# Antibody Fv substitutions against a DUF3887 domain-containing protein from Myroides

Target sequence: MRKIFTILLMALAFVACKDTKQSKSLGDQRAGESVIGYYYSFVMSQQFDSIANYVDDDSFTDQQVADLLKVIKERKDSLGTVQSFKMTDWKLTEQNKKEKTKDFYFDYEVTYANKTTKERVFLERDGKELKISKIEFDVQ

Starting Fv, with heavy chain (HC) and light chain (LC) each numbered sequentially: VH: EVQLQQSGPVLVKPGASVKISCKASGYTFTDYEIHWVRQSNGKSLEWIGRIDPEDGWTSYKHNFKDKASLTVDKSSSTAYMELHSLTSEDSAVYYCAREGFDYWGQGTTLTVSS VL: QAVVTQESALTTSPGETVTLTCRSSTGLISDLHQVNWVQEKPDHLFTGLIAGTTYRFPGVPARFSGSLIGDKAALTITGAQTEDEAIYFCALAMPPIIVFGGGTKLTVL

Co-folded model of the target and the binder:
């Protein structure tokens, strides 16, 4: 009883449907948009130390995290602050059911003060947690 | 009567490691995650990370990923946090809390001094 | 520049209604749907009050309620009592992390 009740309350942060019949899982879309929404929100609010919580530690060394933050700061300096972001597409690119991993990308239209551009955010789900594994800026 | 009982206060020198225990009772241990939180100088709380006792899965705030290691022992209904490479900045009161933050341990004071 | 902001201190009187607030630096209202409220009493006694922004845990007095007010999560104490004098923290679920506010010291005089 407590586990079911507590899980229901905590599961509101992680929208999880029984997705055995969905080819493009709505739960995966919502989880990905949530993570990337926090990423962009911290970029917009200039909370750069918080961004590191959203990247995958297996995909990024500490130096690569620092390099990403440097790129983000340089883009703020040259393009202005991010004003808005909007998901335009997403795709499940790889699934390994034996290792319980899934890889995705999400395409975002990102409006900076001086430019609107496409960014592609790659996510990896390793069991229970979805994190950013790569970001491509200024995608055609 | 949910209770989380933590191990006692610890005084160590810089560079040491310590292991803090959190024994759960009054509920099914594997039904709830255990979260770890610290409070420095009676100020704001910092979330450190969490562990799922069912399968040992962990997740950490980034700045704690090399500082803390979370484990559980299902047979004793006990969660552990090991803290590594301690500095005086790690001096704080450390808490375990059950998923949902409804029940907390009494806290473990860690003092790191030279 | 805190990620989660709370009033540092509030004063109320027994019988009065007081509202504590919790705001995210992201400005996103969606952040505010997974808010926990926790009470700290003297000698580091922590107790959960509210989860999921509005769910009151069993055993928590009915005078405590959680809600959304504009761009903030709110903890309202309707008919404050002297034993409600405590520090109150909010915690926001910002998956994959959780972020605590700085805490509000409530004085009941």
């Amino acid at each position: 009883m407590r586990k079911i009740f507590t899980i229901l309350l905590m599961a509101l942060a992680f929208v999880a449907c029984k997705d055995t019949k969905q080819s493009k899982s709505l739960g995966d879309q919502r989880a990905g948009e949530s993570v990337i929404g926090y990423y962009y929100s911290f970029v917009m609010s200039q909370q750069f130390d918080s961004i590191a919580n959203y990247v995958d530690d297996d995909s990024f060394t500490d130096q690569q995290v620092a390099d990403l933050l440097k790129v983000i700061k340089e883009r703020k300096d040259s393009l202005g602050t991010v004003q808005s972001f909007k998901m335009t597409d997403w795709k499940l690119t790889e699934q390994n059911k034996k290792e319980k991993t899934k890889d995705f990308y999400f395409d975002y239209e990102v409006t900076y003060a001086n430019k609107t551009t496409k960014e592609r955010v790659f996510l990896e789900r390793d069991g229970k947690e979805l994190k950013i594994s790569k970001i491509e800026f200024d995608v055609q | 009567e949910v209770q989380l009982q933590q191990s006692g206060p610890v005084l160590v020198k810089p560079g040491a490691s310590v292991k803090i225990s959190c024994k759960a009772s009054g509920y099914t241990f594997t039904d709830y995650e255990i979260h770890w939180v610290r409070q420095s100088n009676g100020k704001s709380l910092e979330w450190i990370g969490r562990i799922d006792p069912e399968d040992g899965w962990t997740s950490y705030k980034h700045n704690f990923k090399d500082k803390a290691s979370l484990t559980v022992d299902k047979s004793s209904s006990t969660a552990y946090m090991e803290l590594h490479s301690l500095t005086s900045e790690d001096s704080a009161v450390y808490y375990c809390a059950r998923e949902g933050f409804d029940y907390w341990g009494q806290g473990t004071t860690l003092t790191v001094s030279s | 520049q805190a990620v989660v902001t709370q009033e540092s201190a509030l004063t109320t009187s027994p019988g009065e209604t007081v509202t504590l607030t919790c705001r995210s630096s992201t400005g996103l209202i969606s952040d505010l749907h997974q808010v926990n409220w926790v009470q700290e009493k003297p000698d580091h006694l922590f107790t959960g009050l509210i989860a999921g922004t509005t769910y009151r845990f069993p055993g928590v007095p009915a005078r405590f309620s959680g809600s959304l007010i504009g761009d903030k999560a709110a903890l309202t104490i309707t008919g404050a009592q002297t034993e409600d004098e405590a520090i109150y923290f909010c915690a926001l679920a910002m998956p994959p992390i959780i972020v605590f506010g700085g805490g509000t010291k409530l004085t009941v005089l």

All structures and binding outcomes here were computed, not measured.

## Step 1: LC I97->W

LC I97, in CDR-L3, lay against target N53. With tryptophan, the modelled interaction became far weaker, and the starting Fv remained the working design. No reliable pose emerged, possibly because this loop could not accommodate the bulky ring.

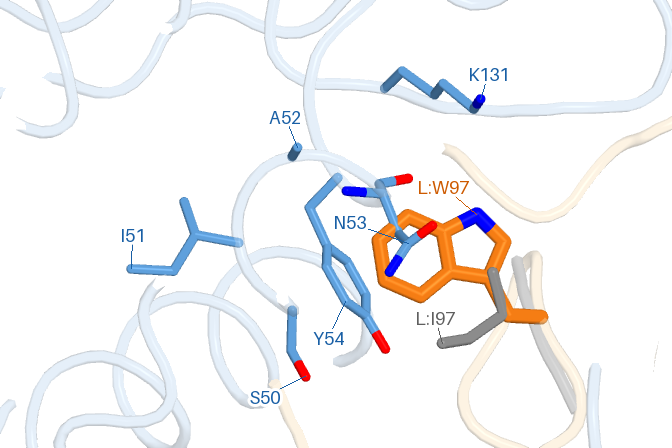
LC I97->W overlaid on the earlier pose near target N53 and Y54, with the old side chain gray, the new one orange and target residues blue. In every panel, a dashed line is a polar contact in that particular model; only those that persist from model to model count as bonds in the text.

## Step 2: LC P95->K and LC P96->N

In CDR-L3, P95 touched target Y38, while P96 touched target Y54, E129 and K131. The pair was predicted to bind better and became the working design. K95 extended across target S34, V35 and Y38. N96 still touched Y54 and E129 and hydrogen-bonded to the target backbone at N53 and L130, although LC A93 lost its backbone bond to Y38. Added reach and polar bonding may both have contributed.

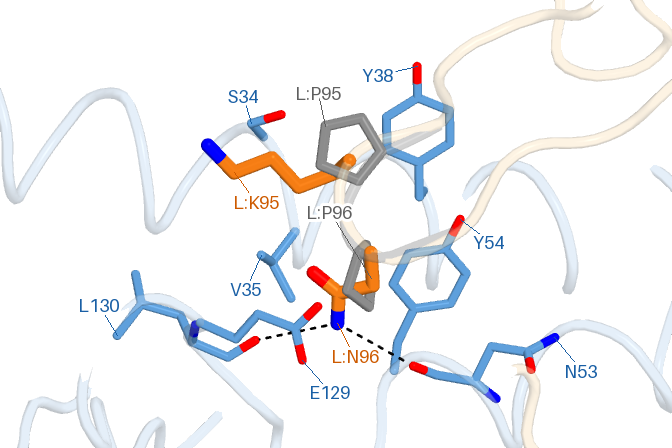
LC P95->K and P96->N with target S34, V35, Y38, N53 and L130.

## Step 3: LC M94->I

LC M94, in CDR-L3, rested on target Y38 and bonded through its backbone to target Y54. Isoleucine was predicted to bind much worse and was rejected. The pose was uncertain; a branched side chain may fit poorly where flexible methionine lay.

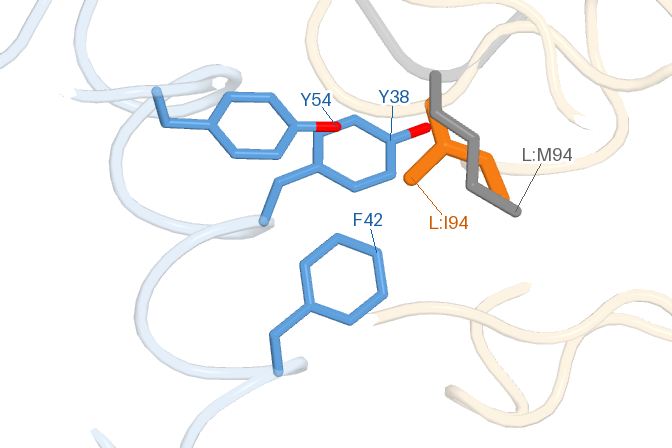
LC M94->I overlaid on the earlier pose near target Y38, F42 and Y54.

## Step 4: LC T26->I

LC T26, in CDR-L1, contacted target Y38 and F42, with a backbone hydrogen bond to target S41. The substitution strengthened the modelled interaction and was retained. I26 sat against Y38, S41 and F42, where a nonpolar side chain probably suited the aromatic helix face better than a hydroxyl.

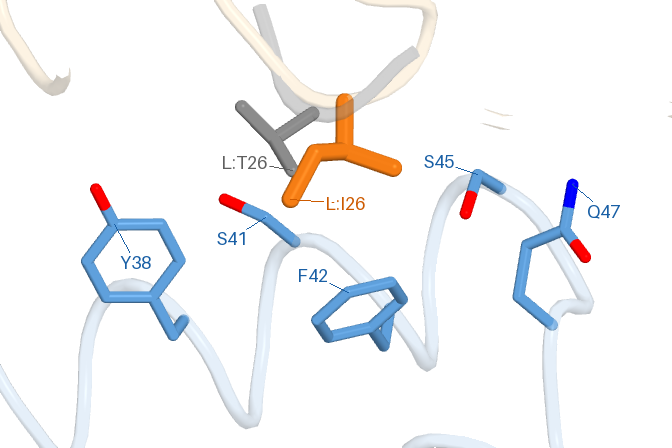
LC T26->I beside target Y38, S41 and F42.

## Step 5: LC I26->L and LC A93->W

LC I26 covered target Y38, S41 and F42, and A93 in CDR-L3 only grazed Y38. Predicted binding fell sharply, so both were discarded. No dependable pose formed. Crowding by tryptophan was plausible, but leucine's different shape could also have mattered.

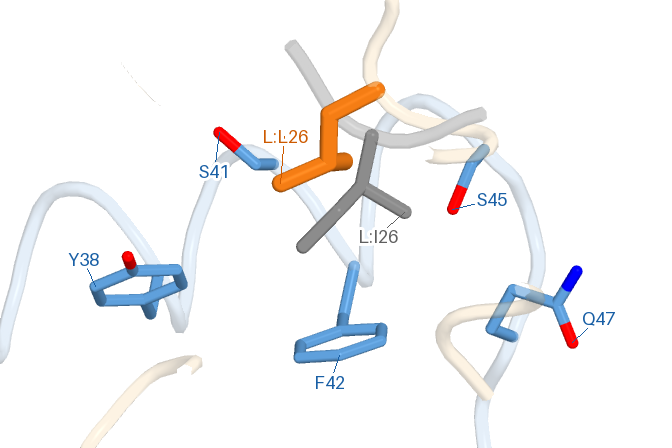
LC I26->L overlaid on the earlier pose near target Y38, S41 and F42.

## Step 6: LC K95->P

LC K95 spanned target S34, V35 and Y38. Restoring proline was expected to hurt, and lysine stayed. P95 kept those partners and added packing and a backbone bond to target Y54. However, the pose moved, costing LC V3 its contact with target F42 and LC M94 its bond to Y54. The rigid ring may have strained the loop.

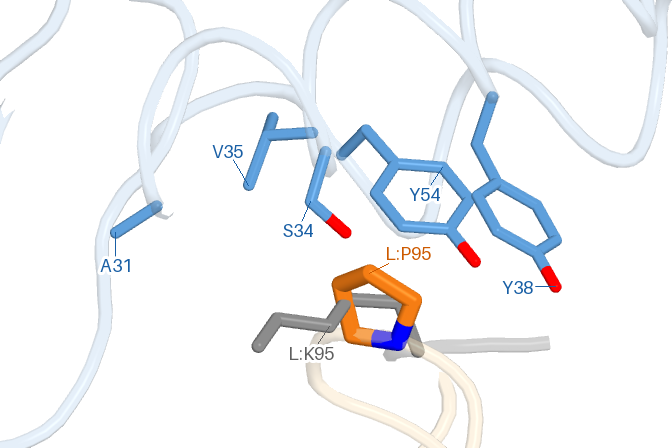
LC K95->P with target S34, V35, Y38 and Y54.

## Step 7: HC D52->G and LC I26->T

HC D52, in CDR-H2, formed a salt bridge with target K128; LC I26 lay on target Y38, S41 and F42. This variant was predicted to bind far worse and was dropped. It could not be placed with confidence. Threonine had been tolerated earlier, which cast suspicion on the lost charge without isolating it.

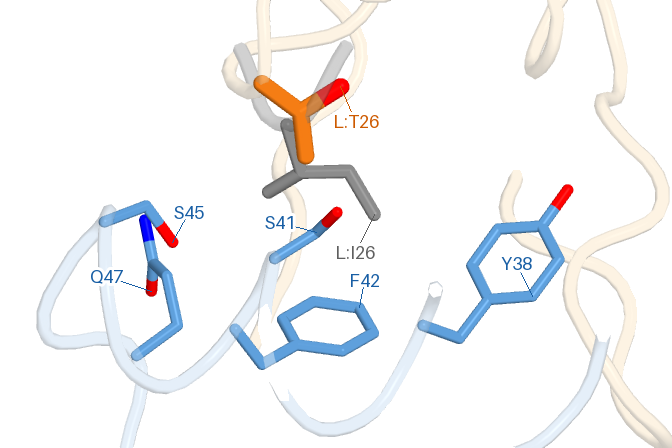
LC I26->T overlaid on the earlier pose near target Y38, S41 and F42.

## Step 8: HC S59->P

HC S59, in CDR-H2, hydrogen-bonded to target E129. The modelled interaction weakened greatly, and serine was kept. Proline scarcely reached E129, and HC R50 lost its salt bridge there, though HC E99 gained contact with target F5. Removing the hydroxyl and constraining the backbone probably disrupted the site around E129.

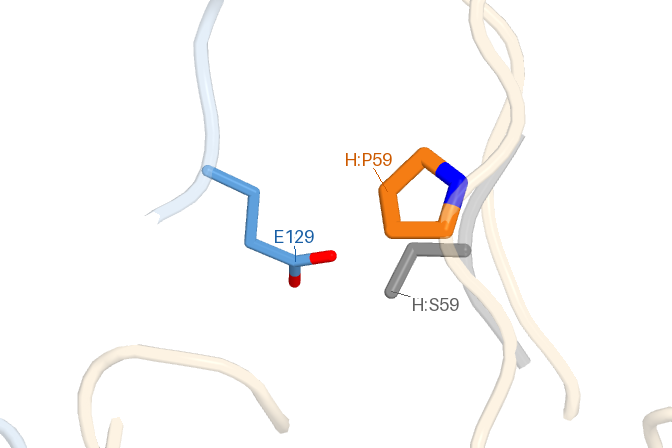
HC S59->P beside target E129.

## Step 9: LC K95->Y

LC K95 ran along target S34, V35 and Y38. Tyrosine left predicted binding about the same, and the working design kept lysine. In a shifted pose, Y95 touched target V35, Y38 and L130 and bonded to the L130 backbone. Positive charge therefore seemed dispensable here.

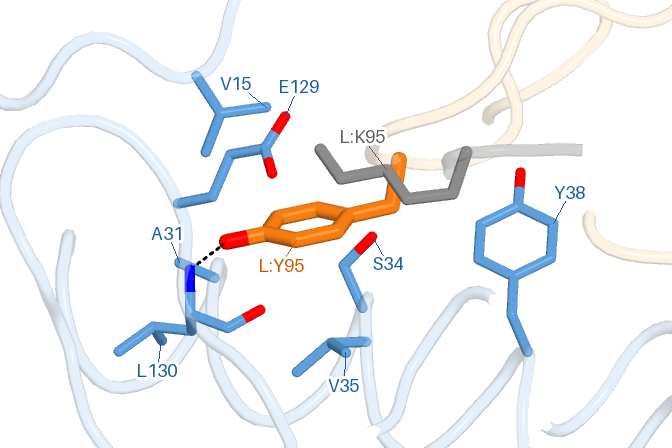
LC K95->Y with target V35, Y38 and L130.

## Step 10: HC D52->N and LC I26->T

HC D52 paired with target K128, and LC I26 contacted target Y38, S41 and F42. The modelled interaction was much weaker, and neither substitution was adopted. No credible pose resulted. Asparagine resembles aspartate but is neutral, again suggesting a need for charge, although the accompanying threonine confounded the comparison.

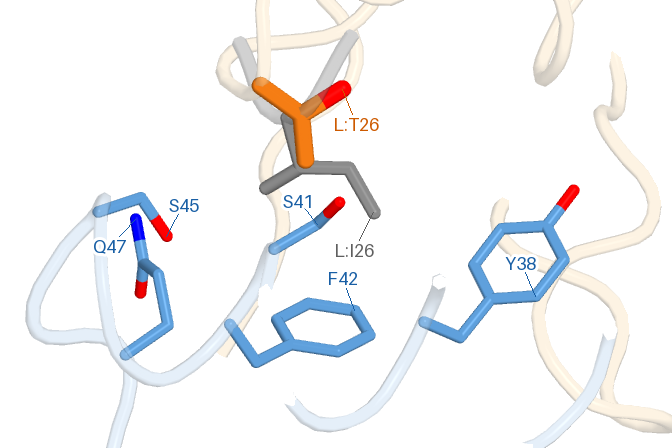
LC I26->T overlaid on the earlier pose beside target Y38, S41 and F42.

## Step 11: HC D55->N

HC D55, in CDR-H2, also made a salt bridge with target K128. Asparagine was predicted to bind worse and was set aside. N55 held no stable contact, and the pose moved. HC E33 paired with K128, but HC R50, HC W57 and LC N96 lost target E129. The aspartate's charge apparently helped position the loop.

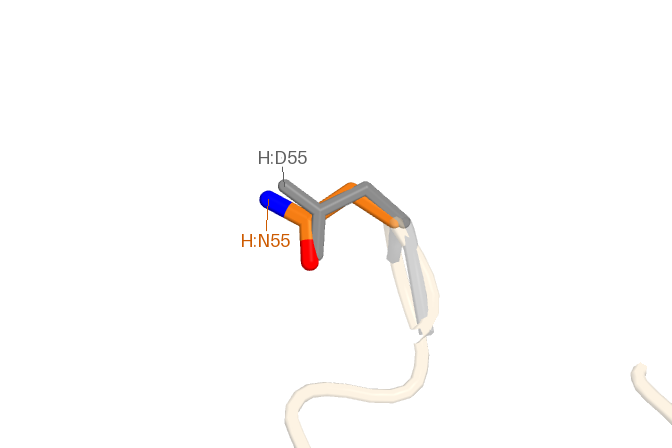
HC D55->N, with the old binder overlaid on the new pose and no target residue close enough to draw.

## Step 12: HC W57->Y

HC W57, in CDR-H2, lay across target K128 and E129. The modelled interaction weakened, so tryptophan remained. Y57 kept those partners and bonded to the target D126 backbone, while HC E54 gained a salt bridge with target R2 and LC N96 lost E129. These contacts did not clearly explain the decline; the broader indole may cover the site better.

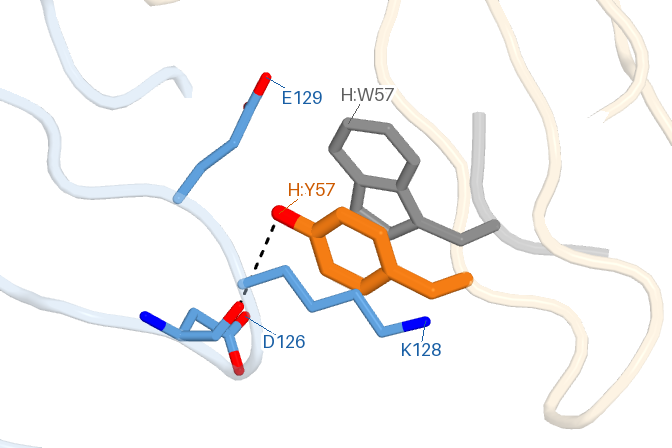
HC W57->Y with target D126, K128 and E129.

## Step 13: HC D55->G and LC A93->M

HC D55 bridged to target K128, and LC A93 made marginal contact with target Y38. Together the substitutions were expected to hurt and were not kept. G55 had no lasting contact, M93 still only brushed Y38, and HC E33 again paired with K128. The resemblance to step 11 implicated the missing aspartate, though methionine's effect was unresolved.

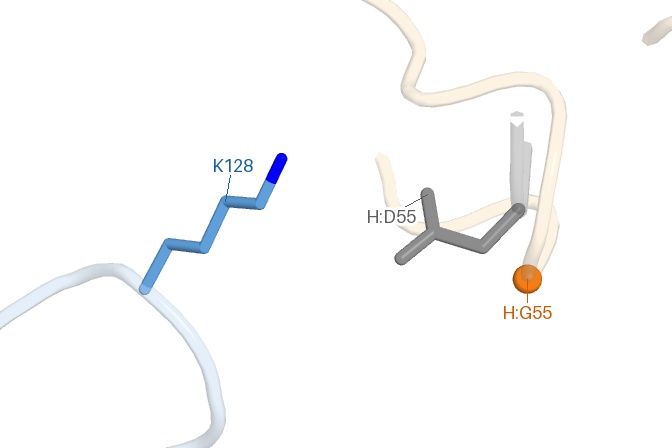
HC D55->G near target K128.

## Step 14: HC R50->L and HC D52->I

In CDR-H2, R50 and D52 formed salt bridges with target E129 and K128, respectively. Binding was predicted to be far worse, and the working design stood. No trustworthy pose was found, probably because nonpolar side chains could not satisfy these target charges.

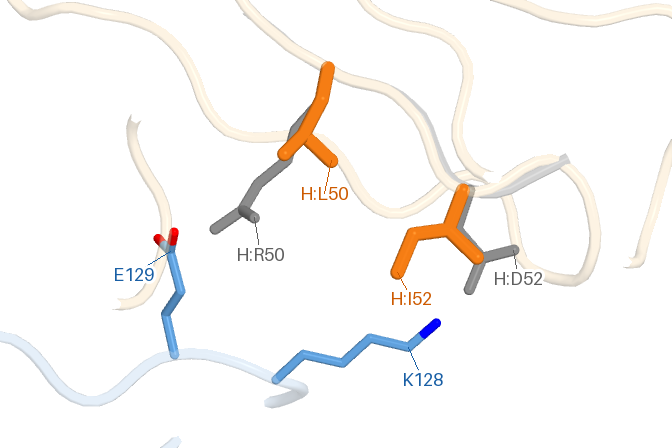
HC R50->L and D52->I overlaid on the earlier pose near target K128 and E129.

## Step 15: HC W57->D and LC N96->R

HC W57 covered target K128 and E129. LC N96 touched target Y54 and E129 and bonded to the target N53 backbone. The pair greatly weakened the modelled interaction and was rejected. D57 hardly met K128. R96 gained a salt bridge with E129 but approached target K131, while HC R50 neared K128. Lost aromatic cover and repulsion between positive charges may both have contributed.

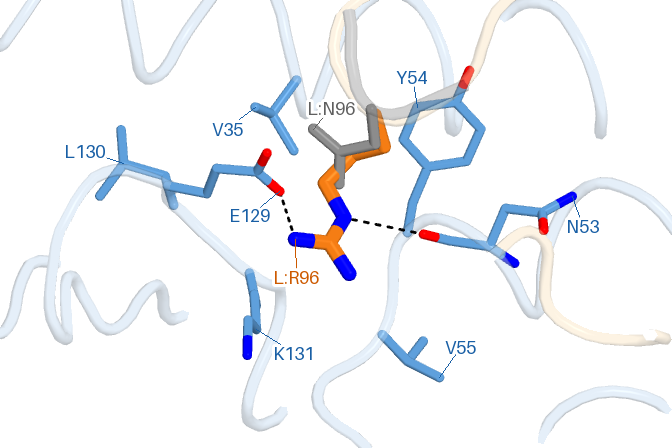
LC N96->R with target N53, Y54, E129 and K131.

## Step 16: LC I97->W

LC I97 touched target N53 in the working design, which now carried LC I26, K95 and N96. Tryptophan was predicted to bind better and was carried forward. In a shifted pose, W97 nestled against target F42, S50, N53 and Y54 and hydrogen-bonded to Y54. LC M94 reached F42 and HC H62 bonded to target D57, while LC N96 lost its bond to N53. The contrast with step 1 suggested that the intervening substitutions, perhaps removal of the neighboring prolines, let the ring fit.

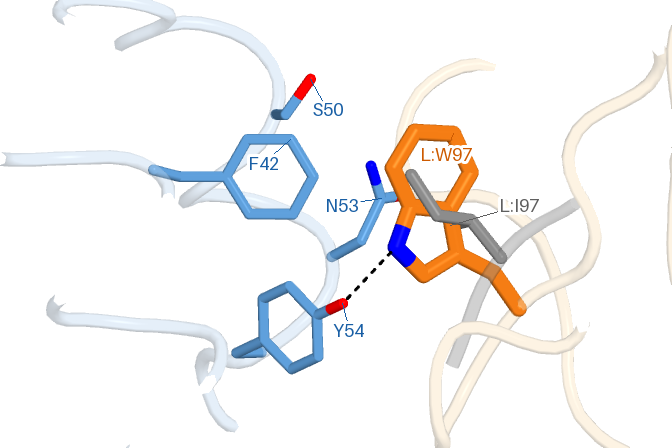
LC I97->W with target F42, S50, N53 and Y54.

## Step 17: HC R50->N

HC R50 held a salt bridge with target E129. With asparagine, predicted binding dropped steeply, and arginine was retained. N50 made no persistent contact, and LC L32, H33 and A93 lost their contacts with target Y38. New contacts with target F5, D126 and G127 did not compensate. Arginine's reach and charge probably helped orient the whole Fv.

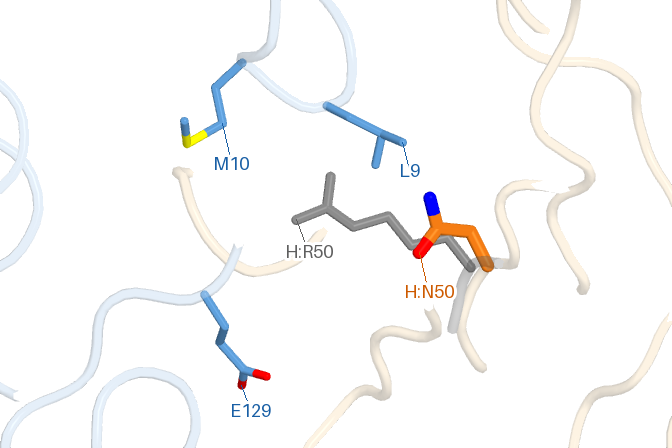
HC R50->N with target L9, M10 and E129.

## What the predictions favor

The best design came from step 16. It carried LC T26->I, P95->K, P96->N and I97->W and was predicted to bind far better than the starting Fv, with a confidently modelled interface.

Final sequence: VH: EVQLQQSGPVLVKPGASVKISCKASGYTFTDYEIHWVRQSNGKSLEWIGRIDPEDGWTSYKHNFKDKASLTVDKSSSTAYMELHSLTSEDSAVYYCAREGFDYWGQGTTLTVSS VL: QAVVTQESALTTSPGETVTLTCRSSIGLISDLHQVNWVQEKPDHLFTGLIAGTTYRFPGVPARFSGSLIGDKAALTITGAQTEDEAIYFCALAMKNWIVFGGGTKLTVL

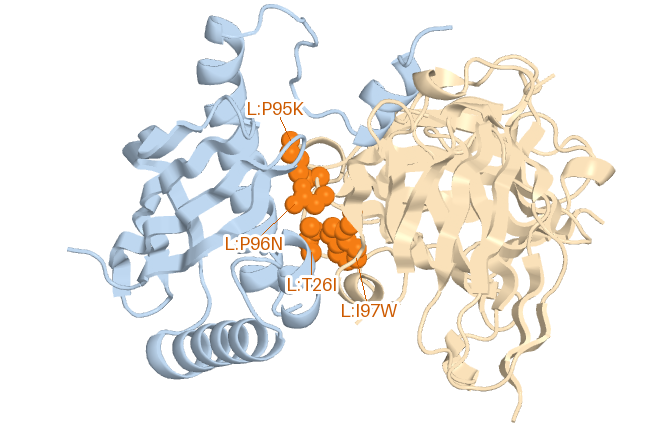
The final complex, with the target pale blue, the binder pale orange and side chains that differ from the start as orange spheres.

Around target Y38, F42 and Y54, the predictions favored broad packing from the light chain: isoleucine at LC 26, flexible methionine at 94 and a long side chain, lysine or tyrosine, at 95. Tryptophan at LC 97 was favored only after the other substitutions were in place. Asparagine at LC 96 bonded to the target backbone but was never tested alone.

At target K128 and E129, they favored complementary charges from HC R50, D55 and probably D52, supported by the S59 hydroxyl and the large W57 ring.

They argued against neutralizing those charges, shrinking HC W57, placing proline at HC 59 or LC 95, and introducing isoleucine at LC 94. Bulk at LC 93 and positive charge at LC 96 also looked unfavorable, although both were tested only in combinations.